# Side-chain preferences of a minibinder against a cyanobacterial DUF4351 protein

A glutamate stood out in the binding site of the target, a DUF4351 domain-containing protein from Cyanophyceae, because it placed a negative charge just one helical turn from a patch of leucines. An 80-residue minibinder directed at this surface was varied one mutation at a time, and each variant was compared with the working design, the best sequence up to that point. All structures and binding effects were predicted by computation, and none was measured experimentally.

Target sequence: MVEFNRLVKKGIDRSVRRGVLNQIRHGLDIKFPQDADRIFADIQQIPSLHGLKMIENQLYHLQTIEELRLLYRNLL

Starting binder sequence: MEEEGLSEEEIDRAMFRFIRNILRAYRDDGMPPESAVRALTAFAAGLNLSPRQTEEYVEELRRMLRAERRARRRRRRRRR

Structure prediction before any mutation:
């Protein structure tokens, strides 16, 4: 029972992670189209779902790639 | 949210590590103070800090940026 609940929770977290990454990719394509592929490759390496959610929520408000790099480099 | 929250000590360490990175960007790349505050506010929101907590760190950052600005101005003038 405990092991099953942990596996289900991990599956939910992985699904949420994929959704967050999809939203980040969408925002990068709009905001930084020339650099989106390279930036996304770095962001995918962030292990923390919490860190990815921070990037997703703040991407709209950030204005430069350098601001964005400060955020995600601190999360690697 | 509360299930996996960071301790107060962990938050403080993360915030000052981030502030140090901001100060480097200010010194090395000329990051505008508004960008610095925006980045710190984004990071604080990501750690679920309250507005009060966030403002305390932003005030500390602004104090540090003013000190860096004064030091940078003196170095630039002395070099010229």

In the starting model, this glutamate, target Glu67, accepted a hydrogen bond from Ser35 and formed a salt bridge with Arg38, both in the binder's second helix. Binder Phe18 lay against target Leu70, Leu71 and Asn74, while binder Phe43 met target Met54, Leu71 and Asn74.

(1) Glu3Trp replaced a glutamate in the binder's N-terminal loop that only grazed target Lys9. The mutation was predicted to improve binding and entered the working design. The tryptophan rested against target His50 and Met54. Its broad indole ring probably suited the histidine ring and the nonpolar methionine better than a flexible, charged side chain could.

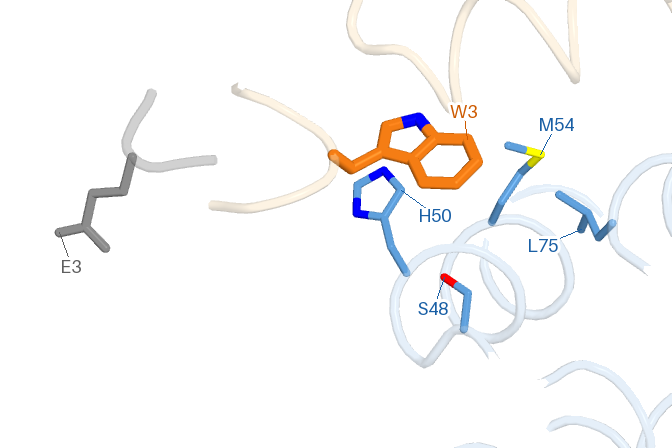
Glu3Trp is shown with the old binder laid onto the new pose, the old side chain in gray, the new one in orange and target Ser48, His50, Met54 and Leu75 in blue. Throughout, dashed lines are the polar contacts of just the one model drawn; a bond that most other predictions lack is treated as absent in the text.

(2) Arg17Phe altered a residue of the binder's first helix that had no persistent contact with the target. The variant came out far behind in the prediction, and Arg17 was retained. No reliable bound arrangement emerged, so contacts could not explain the loss. The arginine may have served the binder itself, by favoring the helix or keeping its surface polar.

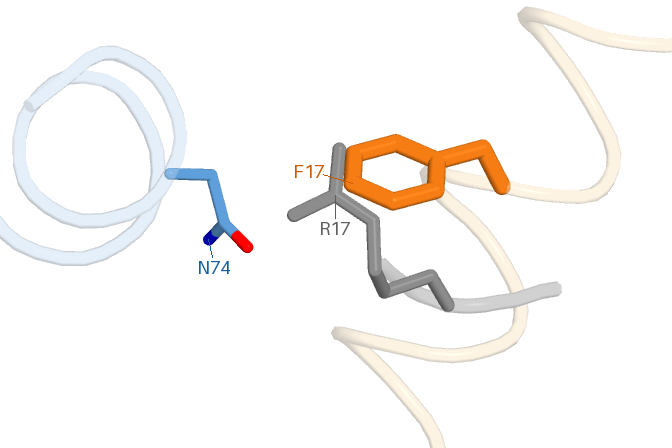
Binder mutation Arg17Phe is shown near target Asn74.

(3) Arg17Glu reversed the charge of the same arginine, which lacked a regular partner on the target. This mutation was expected to reduce affinity sharply and was set aside. The complex again could not be modelled with confidence. Since glutamate is also polar, polarity alone seemed insufficient, and the positive charge or long reach of arginine may have mattered.

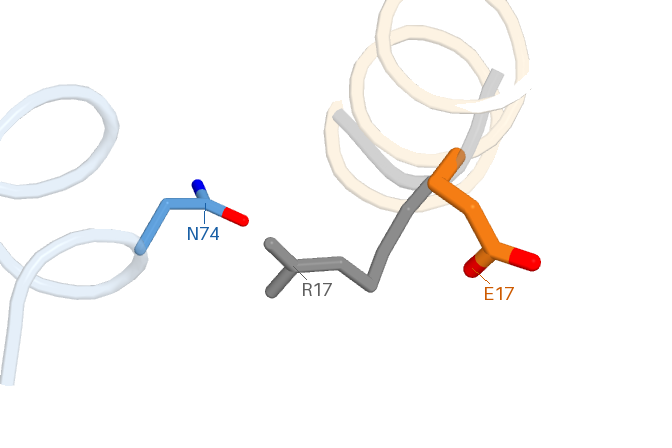
Binder mutation Arg17Glu is drawn with target Asn74.

(4) Asn21Tyr placed an aromatic ring one turn further along the first helix, where the asparagine had formed a hydrogen bond with target Asn74. The variant was expected to be a much weaker binder and was not kept. Its placement on the target was uncertain. Tyrosine can form hydrogen bonds, but its hydroxyl lies far from the backbone and probably could not stand in for the short amide.

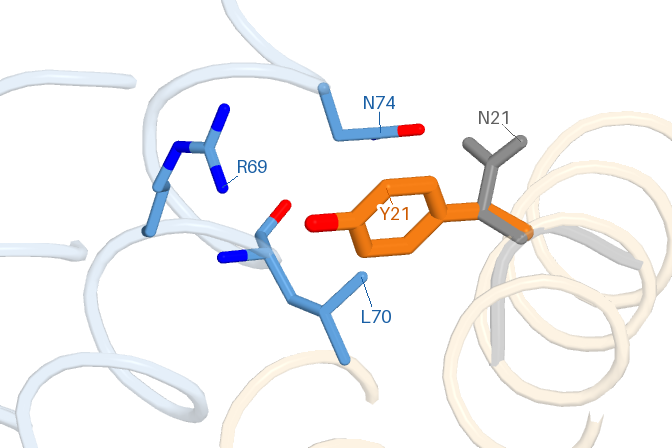
The Asn21Tyr variant is laid onto the earlier design's pose, beside target Arg69, Leu70 and Asn74.

(5) Asn21Leu exchanged the same hydrogen-bonding partner of target Asn74 for a nonpolar residue of similar size. It was predicted to impair binding severely, so Asn21 stayed. The model offered no dependable pose. Bulk alone could hardly account for both results at this position, which suggested a preference for a side chain that was compact as well as polar.

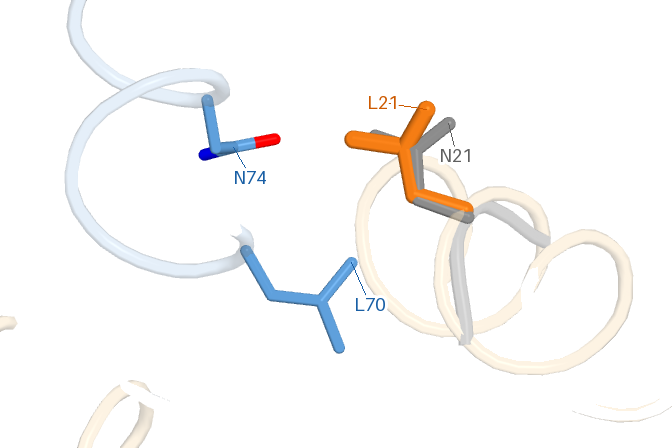
The Asn21Leu variant is superimposed on the earlier design's pose, with target Leu70 and Asn74.

(6) Gly46Phe added a large side chain to the binder's second helix, at a glycine whose backbone was hydrogen-bonded to target His50. The variant came out behind in the prediction, and the glycine was kept. The backbone bond survived, and the new ring lay against target His50, Gly51, Met54 and Leu75, so more contact did not mean a better design. One possible reason was competition with binder Trp3, which already used part of that surface.

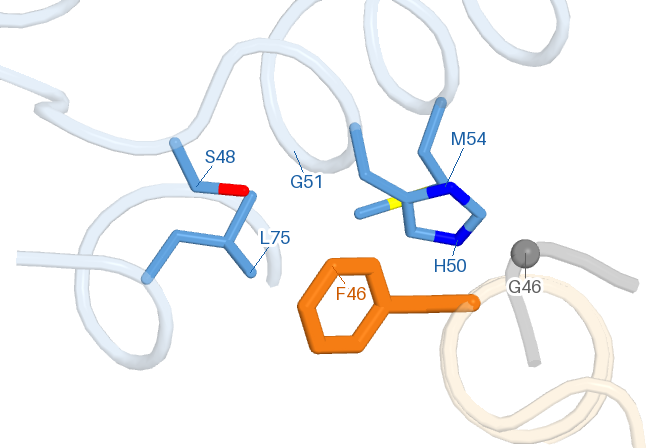
Binder mutation Gly46Phe is shown among target Ser48, His50, Gly51, Met54 and Leu75.

(7) Ile22Leu shifted the branch point of a first-helix side chain that lightly brushed target Leu70. The mutation was expected to reduce affinity greatly and was not adopted. No bound position could be assigned with confidence. So marginal a contact hardly explained the loss, and the shape of isoleucine may instead have mattered for packing between the binder's helices.

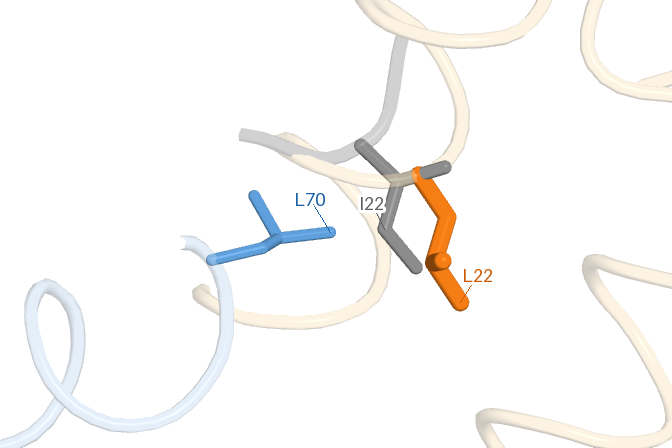
Binder mutation Ile22Leu is shown next to target Leu70.

(8) Arg38Glu reversed a charge in the second helix, where the arginine lay along target Gln63 and Glu67 and formed a salt bridge with the latter. In the prediction this variant fell far behind, leaving the working design unchanged. Although its pose was unresolved, the chemistry suggested a cause: the mutation removed the salt bridge and would have set one carboxylate against another.

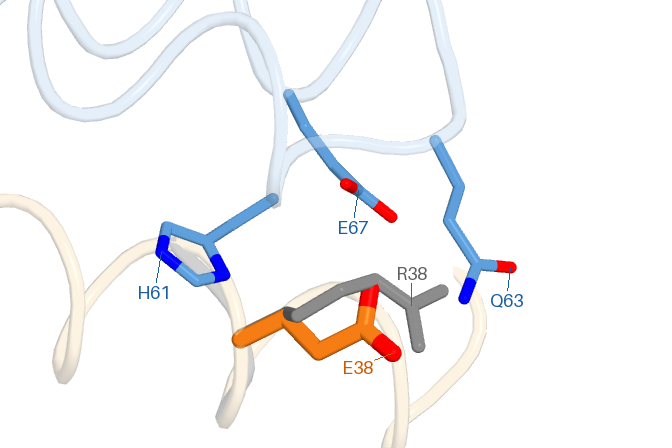
The Arg38Glu variant is laid onto the earlier design's pose, near target His61, Gln63 and Glu67.

(9) Ala42Tyr enlarged a second-helix residue that sat against target Gln58. A much weaker binder was expected from this mutation, and Ala42 remained. The variant had no well-defined place on the target. A methyl group lets helices approach closely, and the phenolic ring probably needed more room than this part of the interface allowed.

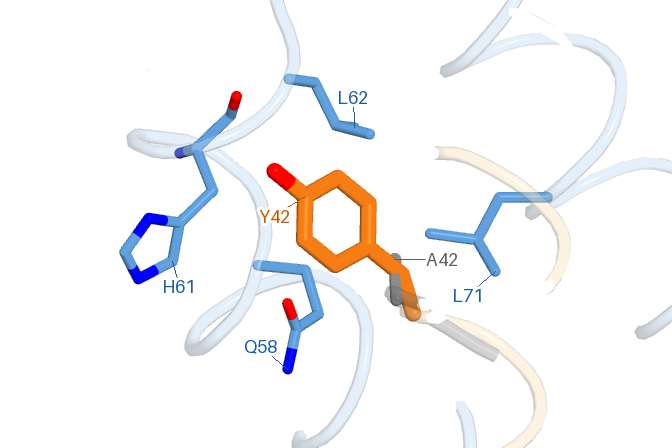
Binder mutation Ala42Tyr is drawn with target Gln58, His61, Leu62 and Leu71.

(10) Ala39Val enlarged another second-helix alanine, which scarcely reached target Leu70 and Leu71. The mutation was expected to enhance affinity and joined Trp3 in the working design. Valine fitted against target Glu67 and Leu71, although binder Met31 lost a contact with target Glu66. The added methyl groups probably filled a small gap between the leucine and the aliphatic stem of Glu67.

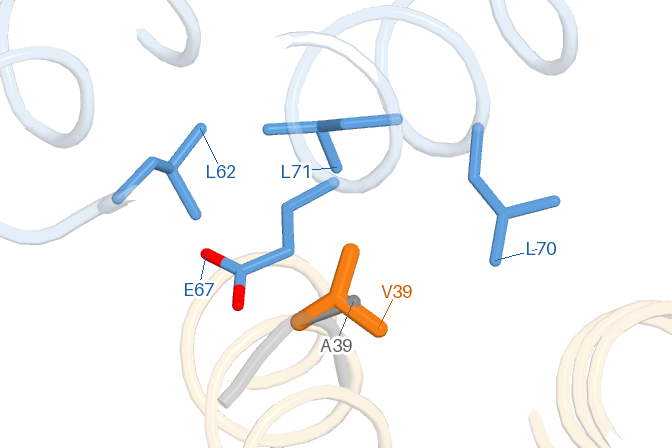
Binder mutation Ala39Val is shown among target Leu62, Glu67, Leu70 and Leu71.

(11) Met31Gln introduced an amide into the loop between the binder's helices, where methionine rested on target Leu70. It was predicted to impair binding and was not carried forward. The glutamine made only glancing contact with target Glu66, and elsewhere binder Trp3 parted from target Met54. Glutamine resembles methionine in length, but its polar end was presumably a poorer cover for leucine.

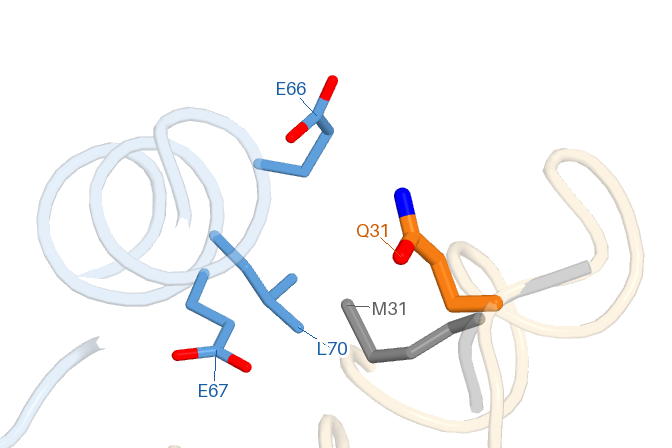
Binder mutation Met31Gln is shown beside target Glu66, Glu67 and Leu70.

(12) Arg38Tyr put a neutral aromatic residue in place of the arginine that contacted target Gln63 and paired with target Glu67. The variant was expected to be a far weaker binder, and Arg38 was again retained. No trustworthy pose was obtained. Tyrosine brought no charge repulsion, so loss of the long, positive side chain was the simplest explanation common to both replacements.

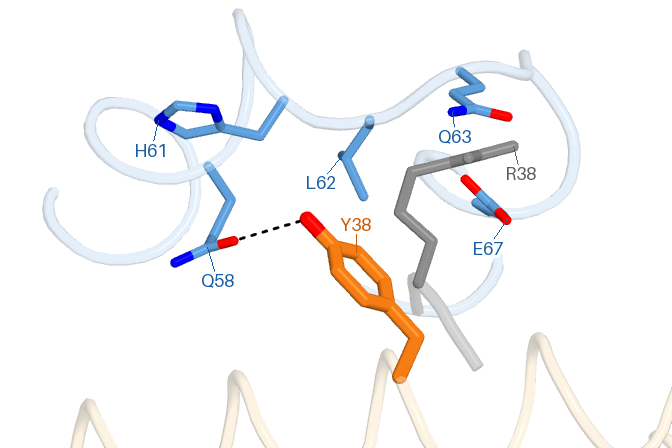
Binder mutation Arg38Tyr is drawn with target Gln58, His61, Leu62, Gln63 and Glu67.

(13) Ala42Trp substituted the largest side chain for the alanine adjoining target Gln58. This variant came out far behind in the prediction and was discarded. Its binding geometry remained uncertain. Taken with the tyrosine variant, the result pointed to a space too narrow for aromatic rings, although residues of intermediate size were not examined.

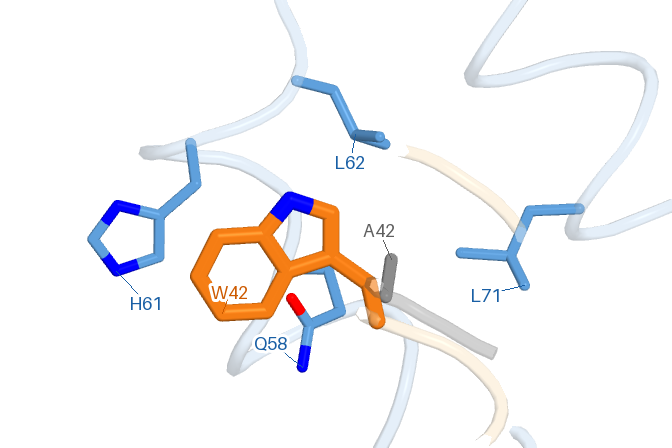
Binder mutation Ala42Trp is shown near target Gln58, His61, Leu62 and Leu71.

(14) Glu2Asp shortened an acidic residue of the N-terminal loop that made no lasting contact with the target. The variant came out ahead in the prediction and became the working design, with Trp3 and Val39 still in place. The aspartate found no stable partner either, but binder Glu4 now leaned on target His50, while binder Trp3 lost its contact with target Met54. The benefit was therefore probably indirect, perhaps arising from a change in how the loop lay.

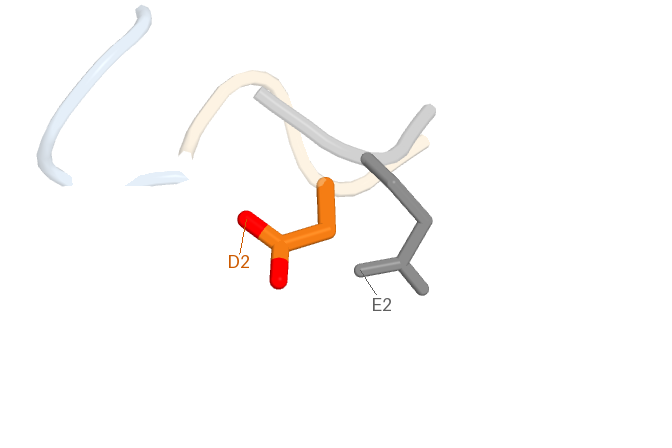
Binder mutation Glu2Asp is shown with no target residue close enough to be drawn.

(15) Glu4Asp shortened the loop glutamate that had come to rest on target His50. Predicted binding was essentially unchanged, and the working design kept Glu4. The aspartate only skimmed the histidine, as might follow from its shorter reach. The fuller contact made by glutamate thus seemed to contribute little, and was unlikely to be the whole explanation for the preceding result.

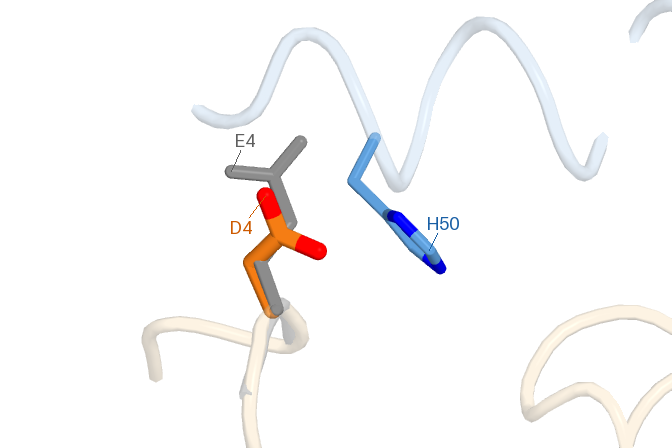
Binder mutation Glu4Asp is shown beside target His50.

(16) Ile22Leu was repeated in the updated working design, in which the isoleucine now sat against target Leu70. The mutation was predicted to impair binding severely, and Ile22 was kept. Leucine hardly reached Leu70, and at target His50 binder Trp3 gained a hydrogen bond while binder Glu4 lost its contact. Because leucine fared poorly whether the original contact was marginal or established, the branching of isoleucine probably supported local packing beyond that contact alone.

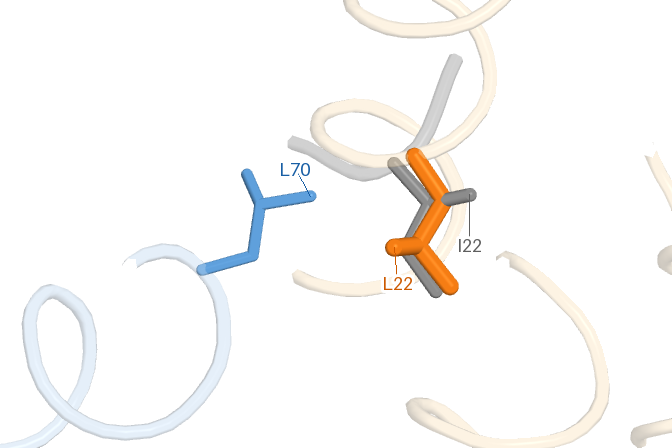
Binder mutation Ile22Leu is drawn with target Leu70.

The best design overall was variant 14, which combined Glu2Asp, Glu3Trp and Ala39Val. It came out far ahead of the starting design in the prediction, and its interface was modelled with confidence.

Final binder sequence: MDWEGLSEEEIDRAMFRFIRNILRAYRDDGMPPESAVRVLTAFAAGLNLSPRQTEEYVEELRRMLRAERRARRRRRRRRR

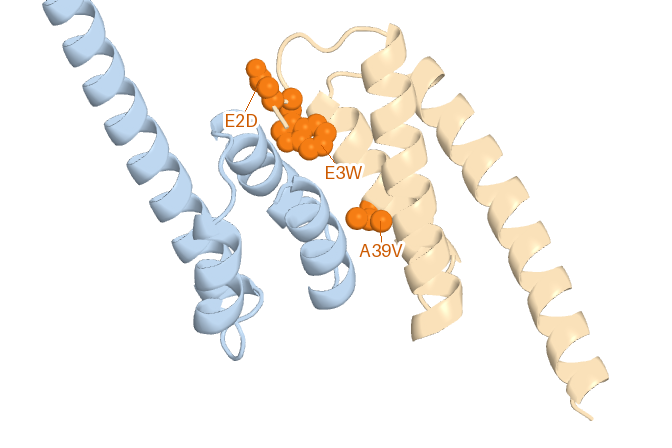
The whole final complex is shown with the target in pale blue, the binder in pale orange and the side chains that differ from the start as orange spheres.

Taken together, the predictions favored a binder that covered the target's leucines with closely fitting nonpolar side chains. Binder Phe18, Ile22 and Met31 met target Leu70, while binder Phe18, Val39 and Phe43 met target Leu71, with Phe43 extending to target Met54. Beside this patch, target Glu67 was served by the positive charge of binder Arg38 and a hydrogen bond from binder Ser35. Target His50 received a backbone hydrogen bond from binder Gly46 and the aromatic surface of binder Trp3, which also lay against target Leu75 in the final model. The roles of Phe18, Ser35 and Phe43 rested on modelled contacts alone, since none was mutated.

Within the binder, the predictions favored a small branched residue at position 39, isoleucine at 22, very small residues at 42 and 46, and a loop carrying aspartate at 2, tryptophan at 3 and either acidic residue at 4. They also favored keeping Arg17 and Asn21, although neither was among the final interface contacts. They disfavored aromatic bulk at positions 42 and 46, an amide in place of Met31, leucine in place of Ile22, and removal of the positive charge facing target Glu67.